Nanobody mutations at the interface with a molybdopterin synthase sulfur carrier subunit

A phenylalanine on a short helix is the most distinctive residue of this site on the molybdopterin synthase sulfur carrier subunit from Chloroflexota. Valines, prolines and a methionine surround it, and the protein's glycine-rich C-terminal tail runs nearby. The binder is a nanobody (VHH) of 120 residues. All structures and outcomes here come from a computational model, and although plausible, none has been confirmed by measurement.

Target sequence: MTTVHVRLYAGLQDMIGARDIDMDLPAGATVARLREQLGQQYPVVQAFLPVLVCAVDEEYVPNEHVLREGDRVALIPPVSGGR

Starting nanobody: EVQLVESGGGLVQAGGSLRLSCAASGFTVSGTLATWYRQAPGKEREWVAAIAFDDNTYYADSVKGRFTISRDNSKNTVYLQMNSLKPEDTAVYYCNVYVEIADPFYEAYWGQGTQVTVSS

Computed backbone of the complex, before any changes:
């Protein structure tokens, strides 16, 4: 098992009732697995997944990125392009 | 040009109802992720409700059972029906919509807000 620390931004904090959560994943799990597991655990996250980007240690990563024990993962909604 | 314009705010007594509208131009609201946020004086903006790409709806615990988010695709408008209003609901309410700009990238657009004041 690999444990990662997930930081939720903007409205996701309010939706889940937490700013930070710990996720246990199978060894060798990717960001894709993390997203799937979060969406199963929190249905409101499932609704937002298409608009969220994932960052590990402040670098955007693709869904194929392999997660390591203790990684700090951020789920970030897009920044406004209008007002 | 993309615009979101909120309306329907006003002064209402506790226990009353208001319907907020968020009219969109420059894109269609069908199949988008639309949300309402609110901000009371001296507090951080907080999420209120969302209607997802598949029309499933989600609510903050503080408004569950009292507020309903919906959209009318023929009017290109997102609504927030607010019932059983409390003084704690007093805030400026903001509409926010996520629009795909390039697959898979999205951009968030915000309205200017509409004031809701609930007197006791």
């Amino acid at each position: 098992m690999t444990t990662v620390h997930v930081r939720l931004y903007a409205g996701l904090q309010d939706m889940i009732g937490a700013r930070d959560i710990d996720m246990d994943l199978p060894a060798g799990a990717t960001v894709a697995r993390l997203r799937e597991q979060l969406g199963q655990q929190y249905p409101v996250v499932q609704a937002f997944l298409p608009v969220l980007v994932c960052a590990v240690d402040e670098e955007y990563v693709p869904n194929e990125h392999v997660l390591r024990e203790g990684d700090r993962v951020a789920l970030i909604p897009p920044v406004s392009g209008g007002r | 040009e993309v615009q979101l314009v909120e309306s329907g705010g006003g002064l209402v007594q506790a226990g009353g109802s208001l319907r907020l509208s968020c009219a969109a131009s420059g894109f269609t609201v069908s199949g988008t992720l639309a949300t309402w946020y609110r901000q009371a004086p001296g507090k951080e903006r907080e999420w209120v409700a969302a209607i997802a790409f598949d029309d499933n709806t989600y609510y903050a615990d503080s408004v569950k059972g009292r507020f309903t988010i919906s959209r009318d695709n023929s009017k290109n408008t997102v609504y927030l029906q607010m019932n059983s209003l409390k003084p704690e609901d007093t805030a400026v309410y903001y509409c926010n919509v996520y629009v795909e700009i390039a697959d898979p990238f999205y951009e968030a657009y915000w309205g200017q807000g509409t004031q809701v004041t609930v007197s006791s």

Residues are numbered sequentially along each chain, not by an antibody scheme. At the start, binder residues L33, T35, A50 and Y98 gather around the target's F48, while the end of CDR3 lies along the target's tail. Each trial makes one mutation in the running best, initially the starting design, and is compared with it.

Trial 1 makes Y106I in CDR3, where the tyrosine rests against the target's P50 and V51. The variant ranks lower, and the model cannot place it reliably on the target. A flat ring may cover this proline and valine better than a short, branched side chain can.

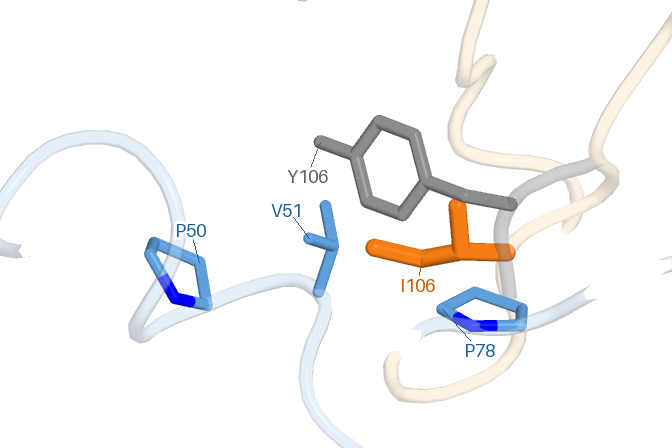
Y106I near target residues P50, V51 and P78, with the old side chain in gray, the new one in orange and the target's residues in blue. Each close-up shows one of several predicted models, with close polar atoms joined by dashes; a bond that most other predictions lack is treated as absent in the text.

Trial 2 tests E107L at the next CDR3 position, whose glutamate lies against the target's G81. Predicted affinity is essentially unchanged, so the starting design stays. The leucine only grazes the target's P78, which suggests that the negative charge is dispensable and that a nonpolar replacement finds little to bury.

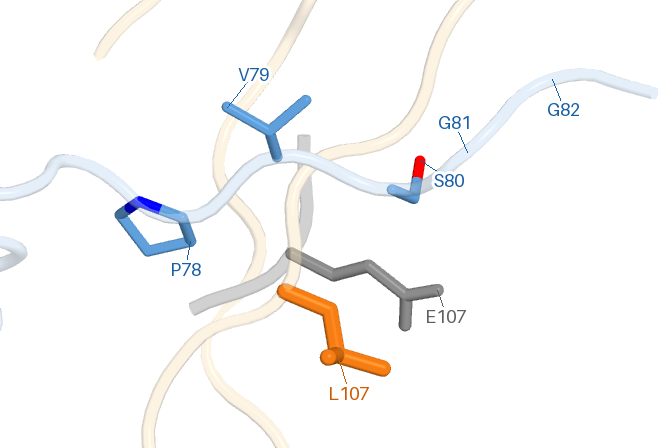
E107L beside the target's tail, from P78 to G82.

In trial 3, L33W replaces a CDR1 leucine that contacts the target's F48 and V51. It comes out behind in the prediction, with no dependable binding geometry. The indole is probably too large for the space next to F48.

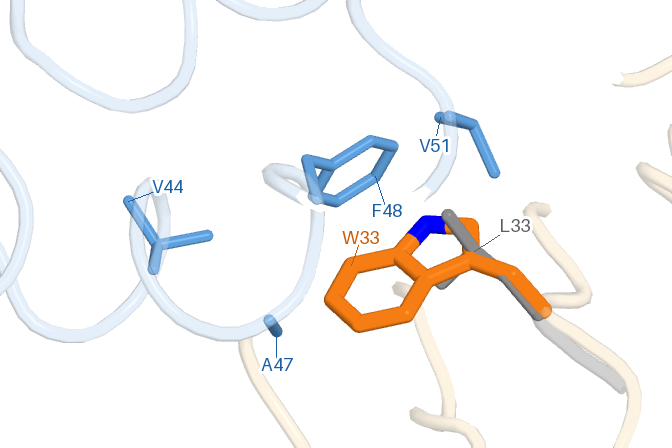
L33W overlaid on the earlier design's pose, with target residues V44, A47, F48 and V51.

Trial 4 introduces P104R in CDR3, at a proline that just brushes the target's P50. The mutation is predicted to be harmless but brings no gain, and it is not kept. The arginine forms no lasting contact with the target, as expected of a position at the edge of the interface.

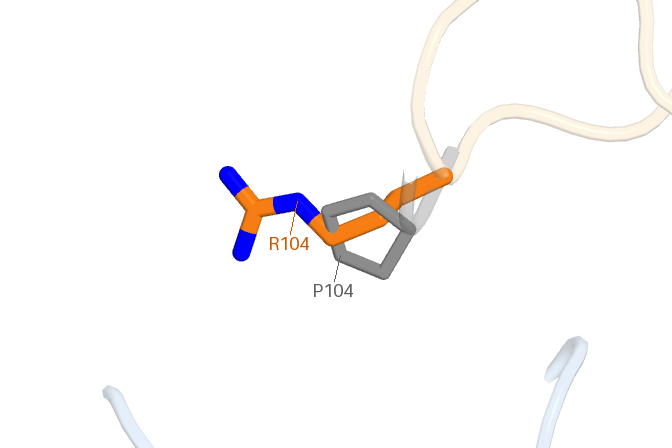
P104R, with no target residue close enough to be drawn.

Trial 5 makes A50Y in CDR2, where the alanine's methyl group meets the target's F48. The variant comes out ahead in the prediction and becomes the running best. The tyrosine lies against both M15 and F48 of the target and hydrogen-bonds to the backbone of its V44. Some binder contacts disappear: L33 with V51, T35 with F48, and A52 with A47. The ring seems to fill a nonpolar space that alanine leaves open, and this apparently outweighs the losses.

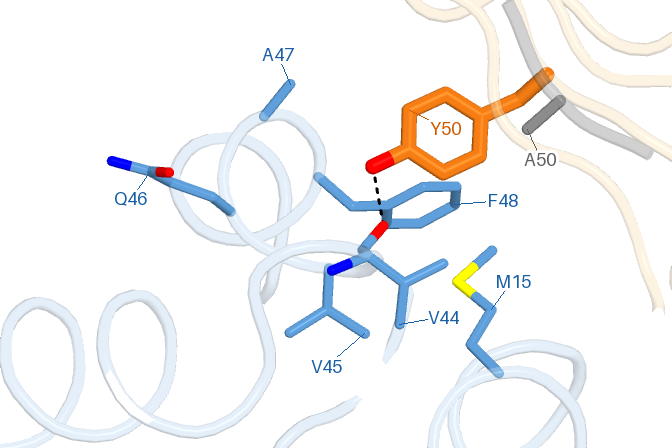
A50Y with the target's M15 and the stretch from V44 to F48.

Trial 6 tests Y98D in CDR3, at a tyrosine that touches the target's F48, V51 and P78 and so links the helical patch to the base of the tail. Predicted affinity is far lower, and no reliable complex emerges. Aspartate likely removes a broad packing surface while putting a charge among nonpolar groups.

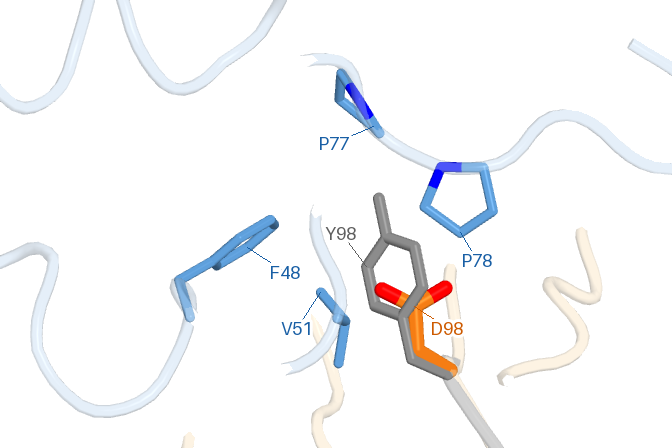
Y98D overlaid on the earlier design's pose, with target residues F48, V51, P77 and P78.

In trial 7, Y50D replaces the tyrosine that contacts the target's M15 and F48 and bonds to the V44 backbone. The calculation strongly disfavors it and leaves the nanobody's position uncertain. A short carboxylate presumably cannot fill the space, and it would be costly to strip of water between a methionine and a phenylalanine.

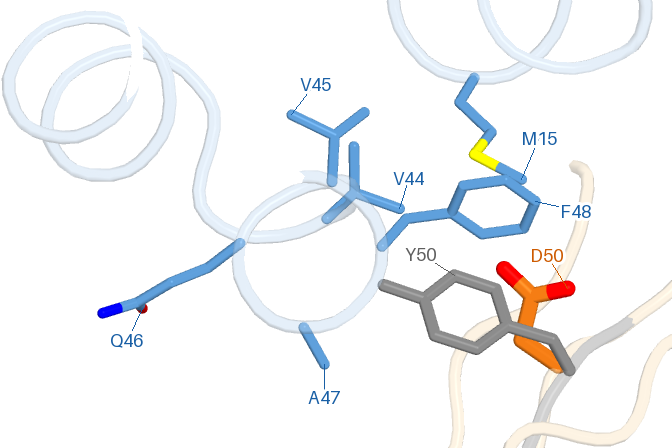
Y50D overlaid on the earlier design's pose, with target residues M15, V44, A47 and F48.

Trial 8 makes Y58M in CDR2, where the tyrosine now leans on the target's V44. The variant ranks level with the running best and is not adopted. Methionine keeps the V44 contact, and the binder's L33 gains one with the target's A47. A long, flexible, nonpolar chain appears able to stand in for the ring here.

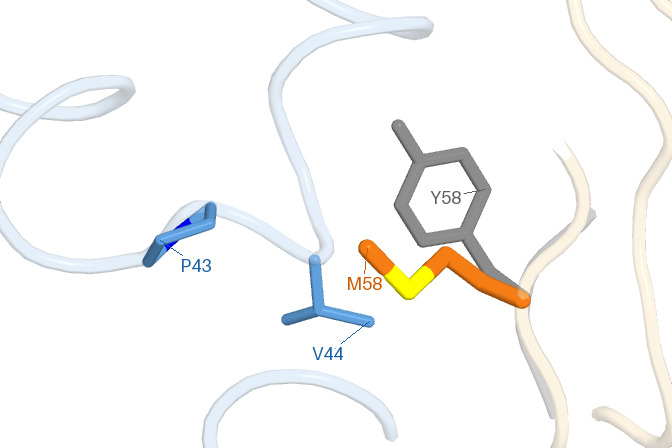
Y58M next to target residues P43 and V44.

Trial 9 introduces A108Y in CDR3, at an alanine that in the running best only skims the target's P78 and S80. It ranks much lower, and the model finds no convincing arrangement of the two proteins. A long, rigid ring may not fit where CDR3 runs so close to the tail.

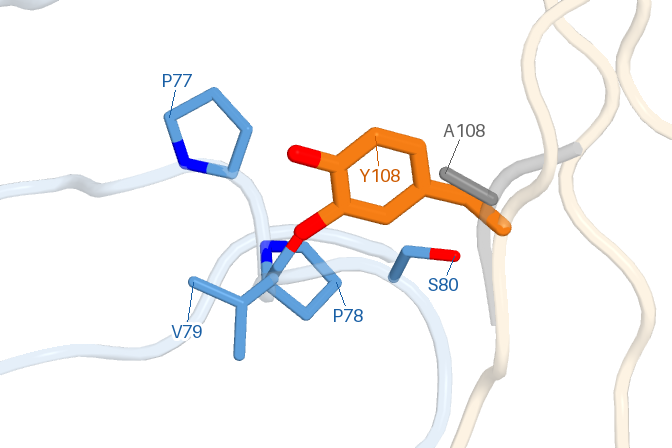
A108Y beside target residues P77, P78, V79 and S80.

Trial 10 tests Y50F, removing the hydroxyl from the tyrosine that touches the target's M15 and F48 and hydrogen-bonds to its V44. The prediction barely moves, and tyrosine stays. Phenylalanine lacks the hydrogen bond but contacts M15, V44, A47 and F48, while the binder's F53 and Y58 pick up the target's P50 and A47, respectively. The benefit at position 50 therefore seems to come mainly from the ring.

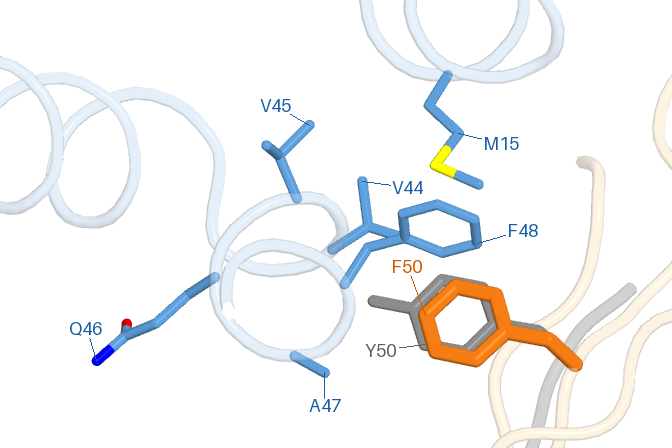
Y50F with target residues M15, V44, A47 and F48.

In trial 11, Y98W enlarges the aromatic residue that meets the target's F48, V51 and P78. The mutation is predicted to be very harmful, and the variant has no well-defined placement. Aromatic character is evidently not enough, and the wider indole may crowd a space that suits a single ring.

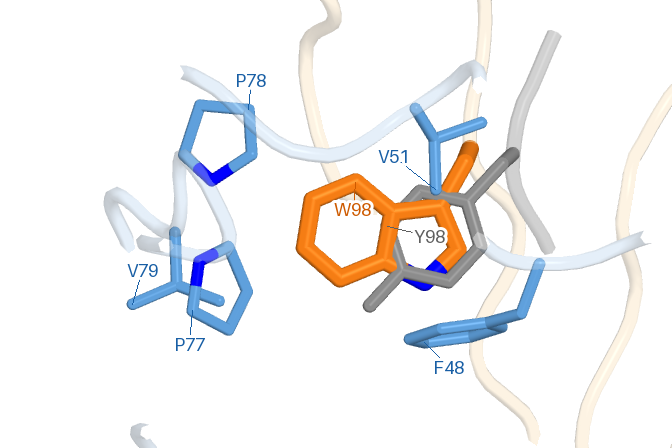
Y98W overlaid with target residues F48, V51, P77, P78 and V79.

Trial 12 makes A108I, again at the alanine in light contact with the target's P78 and S80. Predicted affinity is much higher, and the running best now carries A50Y and A108I. The isoleucine sits against P78 and S80, and its backbone hydrogen-bonds to the backbone of the target's V79 and G81. The framework residue Y37 also gains contact with the target's A10 and a hydrogen bond to its backbone. Isoleucine is more compact than tyrosine and, being beta-branched, favors an extended chain, so it plausibly both fills the gap and helps CDR3 pair with the tail like a beta strand.

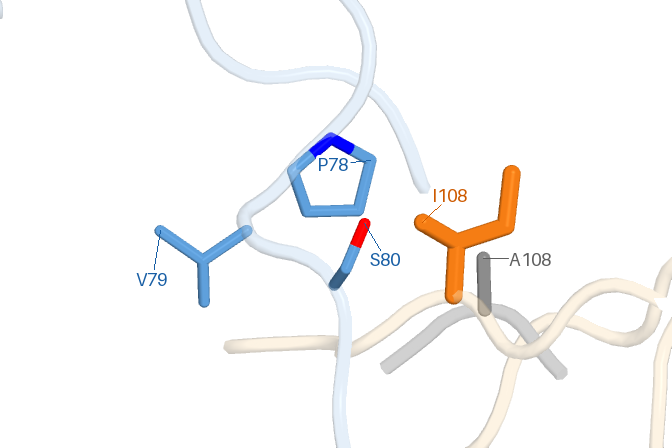
A108I beside target residues P78, V79 and S80.

Trial 13 tests E107D, shortening the glutamate that lies against the target's G81. The variant falls far behind in the prediction. Aspartate still touches G81, but the binder's I108 loses its backbone hydrogen bond to the target's V79. Aspartate suits an extended strand less well than glutamate or leucine does, which could explain why it disturbs the pairing, although leucine was tried only in the starting design.

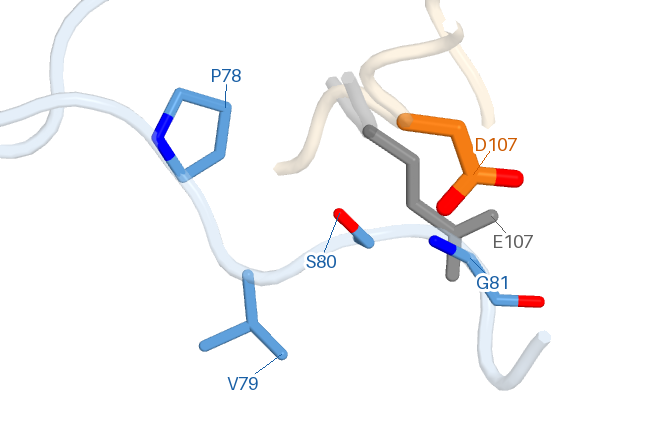
E107D along target residues P78, V79, S80 and G81.

Trial 14 introduces L33G, deleting the side chain that now contacts the target's F48. It is heavily disfavored by the calculation, which yields no trustworthy complex. Glycine probably leaves a cavity beside F48 and may loosen CDR1. Together with the tryptophan result, this points to a need for a medium-sized side chain.

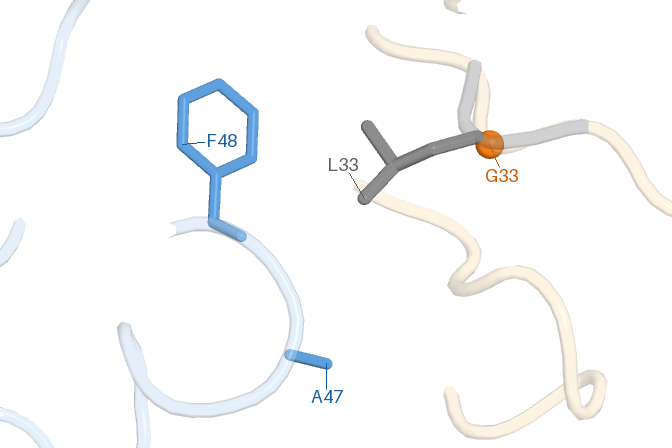
L33G overlaid on the earlier design's pose, with target residues A47 and F48.

In trial 15, Y98Q puts a neutral, polar side chain in place of the tyrosine touching the target's F48, V51 and P78. The variant ranks far lower and does not settle into a clear position. Since glutamine is uncharged, the aspartate result is unlikely to reflect charge alone. All the replacements tried here are consistent with a need for tyrosine's size and flat shape.

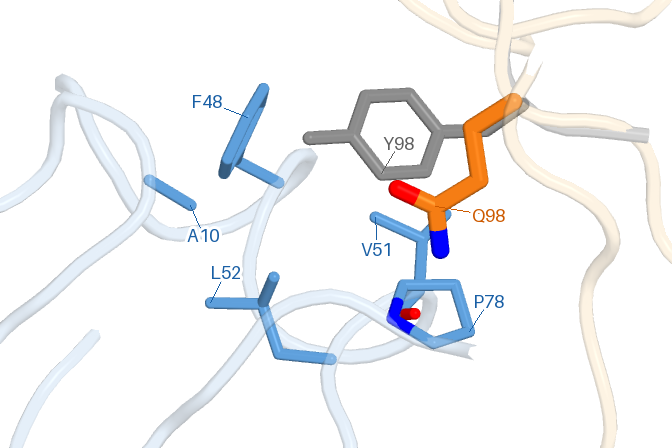
Y98Q overlaid on the earlier design's pose, with target residues A10, F48, V51, L52 and P78.

Trial 16 makes Y58L at the tyrosine resting on the target's V44. Predicted affinity is much lower. Leucine still reaches V44, and the binder's L33 and Y50 gain contact with the target's A47. However, the framework loses the contacts of Y37 with target A10 and W47 with target D14, as well as the salt bridge from E44 to target R19. The shorter, branched side chain may let the nanobody tilt away from that side of the site.

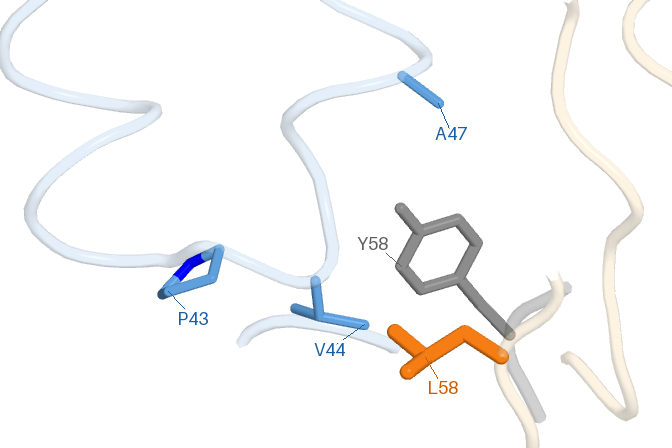
Y58L with target residues P43, V44 and A47.

Trial 17 tests A52G in CDR2, where the alanine is only marginally in touch with the target's A47. The mutation is predicted to be harmful. Glycine stays in faint contact with A47, and the binder's L33 and Y50 now meet that residue too, but Y37 loses its packing against target A10 and the salt bridge from E44 to target R19 breaks. The local contacts do not explain this, though added flexibility in CDR2 could shift the nanobody.

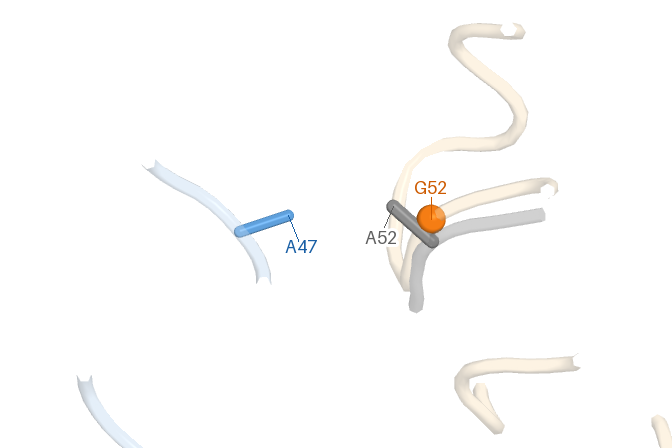
A52G next to the target's A47.

Trial 18 introduces Y106W at the tyrosine covering the target's P50 and V51. The variant ranks lower. Tryptophan keeps the V51 contact and hydrogen-bonds to the backbone of P50, but no longer lies against that proline, and the binder's Y37 loses its packing against target A10. As with isoleucine, the likely problem is a poorer match in shape, which the new hydrogen bond does not offset.

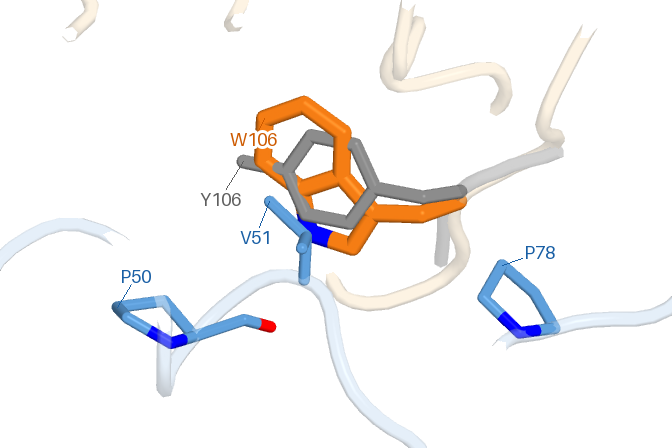
Y106W near target residues P50, V51 and P78.

In trial 19, Y58E places an acidic side chain where the tyrosine meets the target's V44. It comes out well behind in the prediction. Glutamate retains the V44 contact, and the binder's L33 and Y50 gain the target's A47, while Y37 again loses its packing against A10. A charge is probably ill suited to this nonpolar spot. Every residue tried at position 58 touches V44, so that contact alone cannot explain the differences, and methionine was tested before A108I was in place.

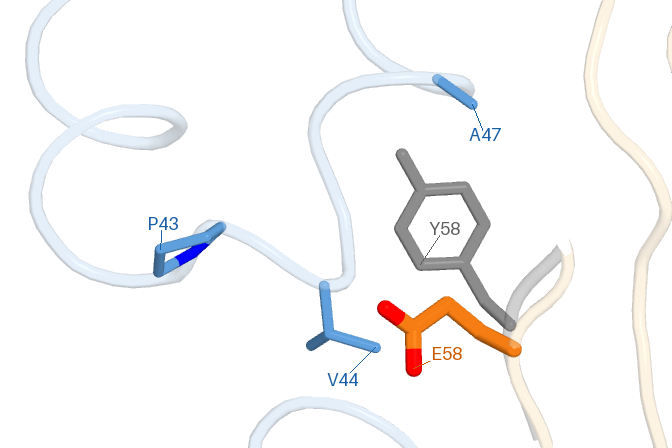
Y58E with target residues P43, V44 and A47.

The best design overall is the one from trial 12, carrying A50Y and A108I. It ranks far higher than the starting design in predicted affinity, and its modelled interface is moderately confident.

Final nanobody: EVQLVESGGGLVQAGGSLRLSCAASGFTVSGTLATWYRQAPGKEREWVAYIAFDDNTYYADSVKGRFTISRDNSKNTVYLQMNSLKPEDTAVYYCNVYVEIADPFYEIYWGQGTQVTVSS

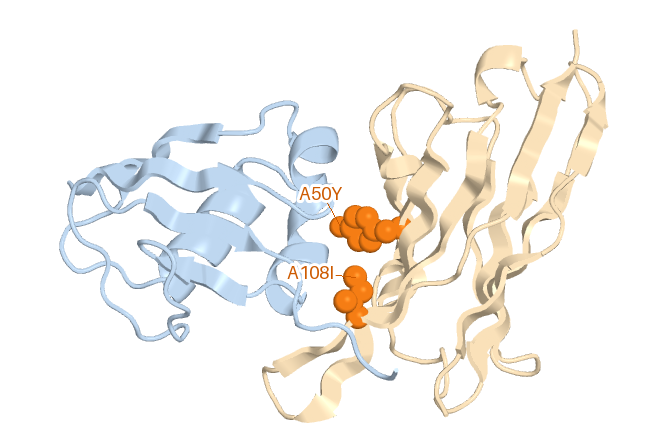
The whole final complex, with the target in pale blue, the binder in pale orange and the side chains that differ from the start as orange spheres.

For this target, the predictions favor closely fitted nonpolar side chains around F48. Binder position 50 calls for an aromatic ring, tyrosine or phenylalanine, that spans the target's M15 and F48. Tyrosine is preferred at 98, against F48, V51 and P78, and at 106, over P50 and V51. Leucine suits position 33, alanine is preferred to glycine at 52, and position 58 takes tyrosine or possibly methionine against V44.

Along the target's tail, the predictions favor backbone pairing with V79 and G81, supported by a compact, branched isoleucine at binder position 108 and a residue compatible with an extended chain, such as glutamate, at 107. The framework residues Y37, E44 and W47, themselves untested, hold the target's A10, R19, D14 and M15, and several lower-ranked variants lose some of these contacts. Position 104 appears tolerant. The calculation disfavors aspartate at 50, 98 and 107, glutamine at 98, leucine or glutamate at 58, isoleucine at 106, glycine at 33 and 52, and oversized rings, namely tryptophan at 33, 98 and 106 and tyrosine at 108.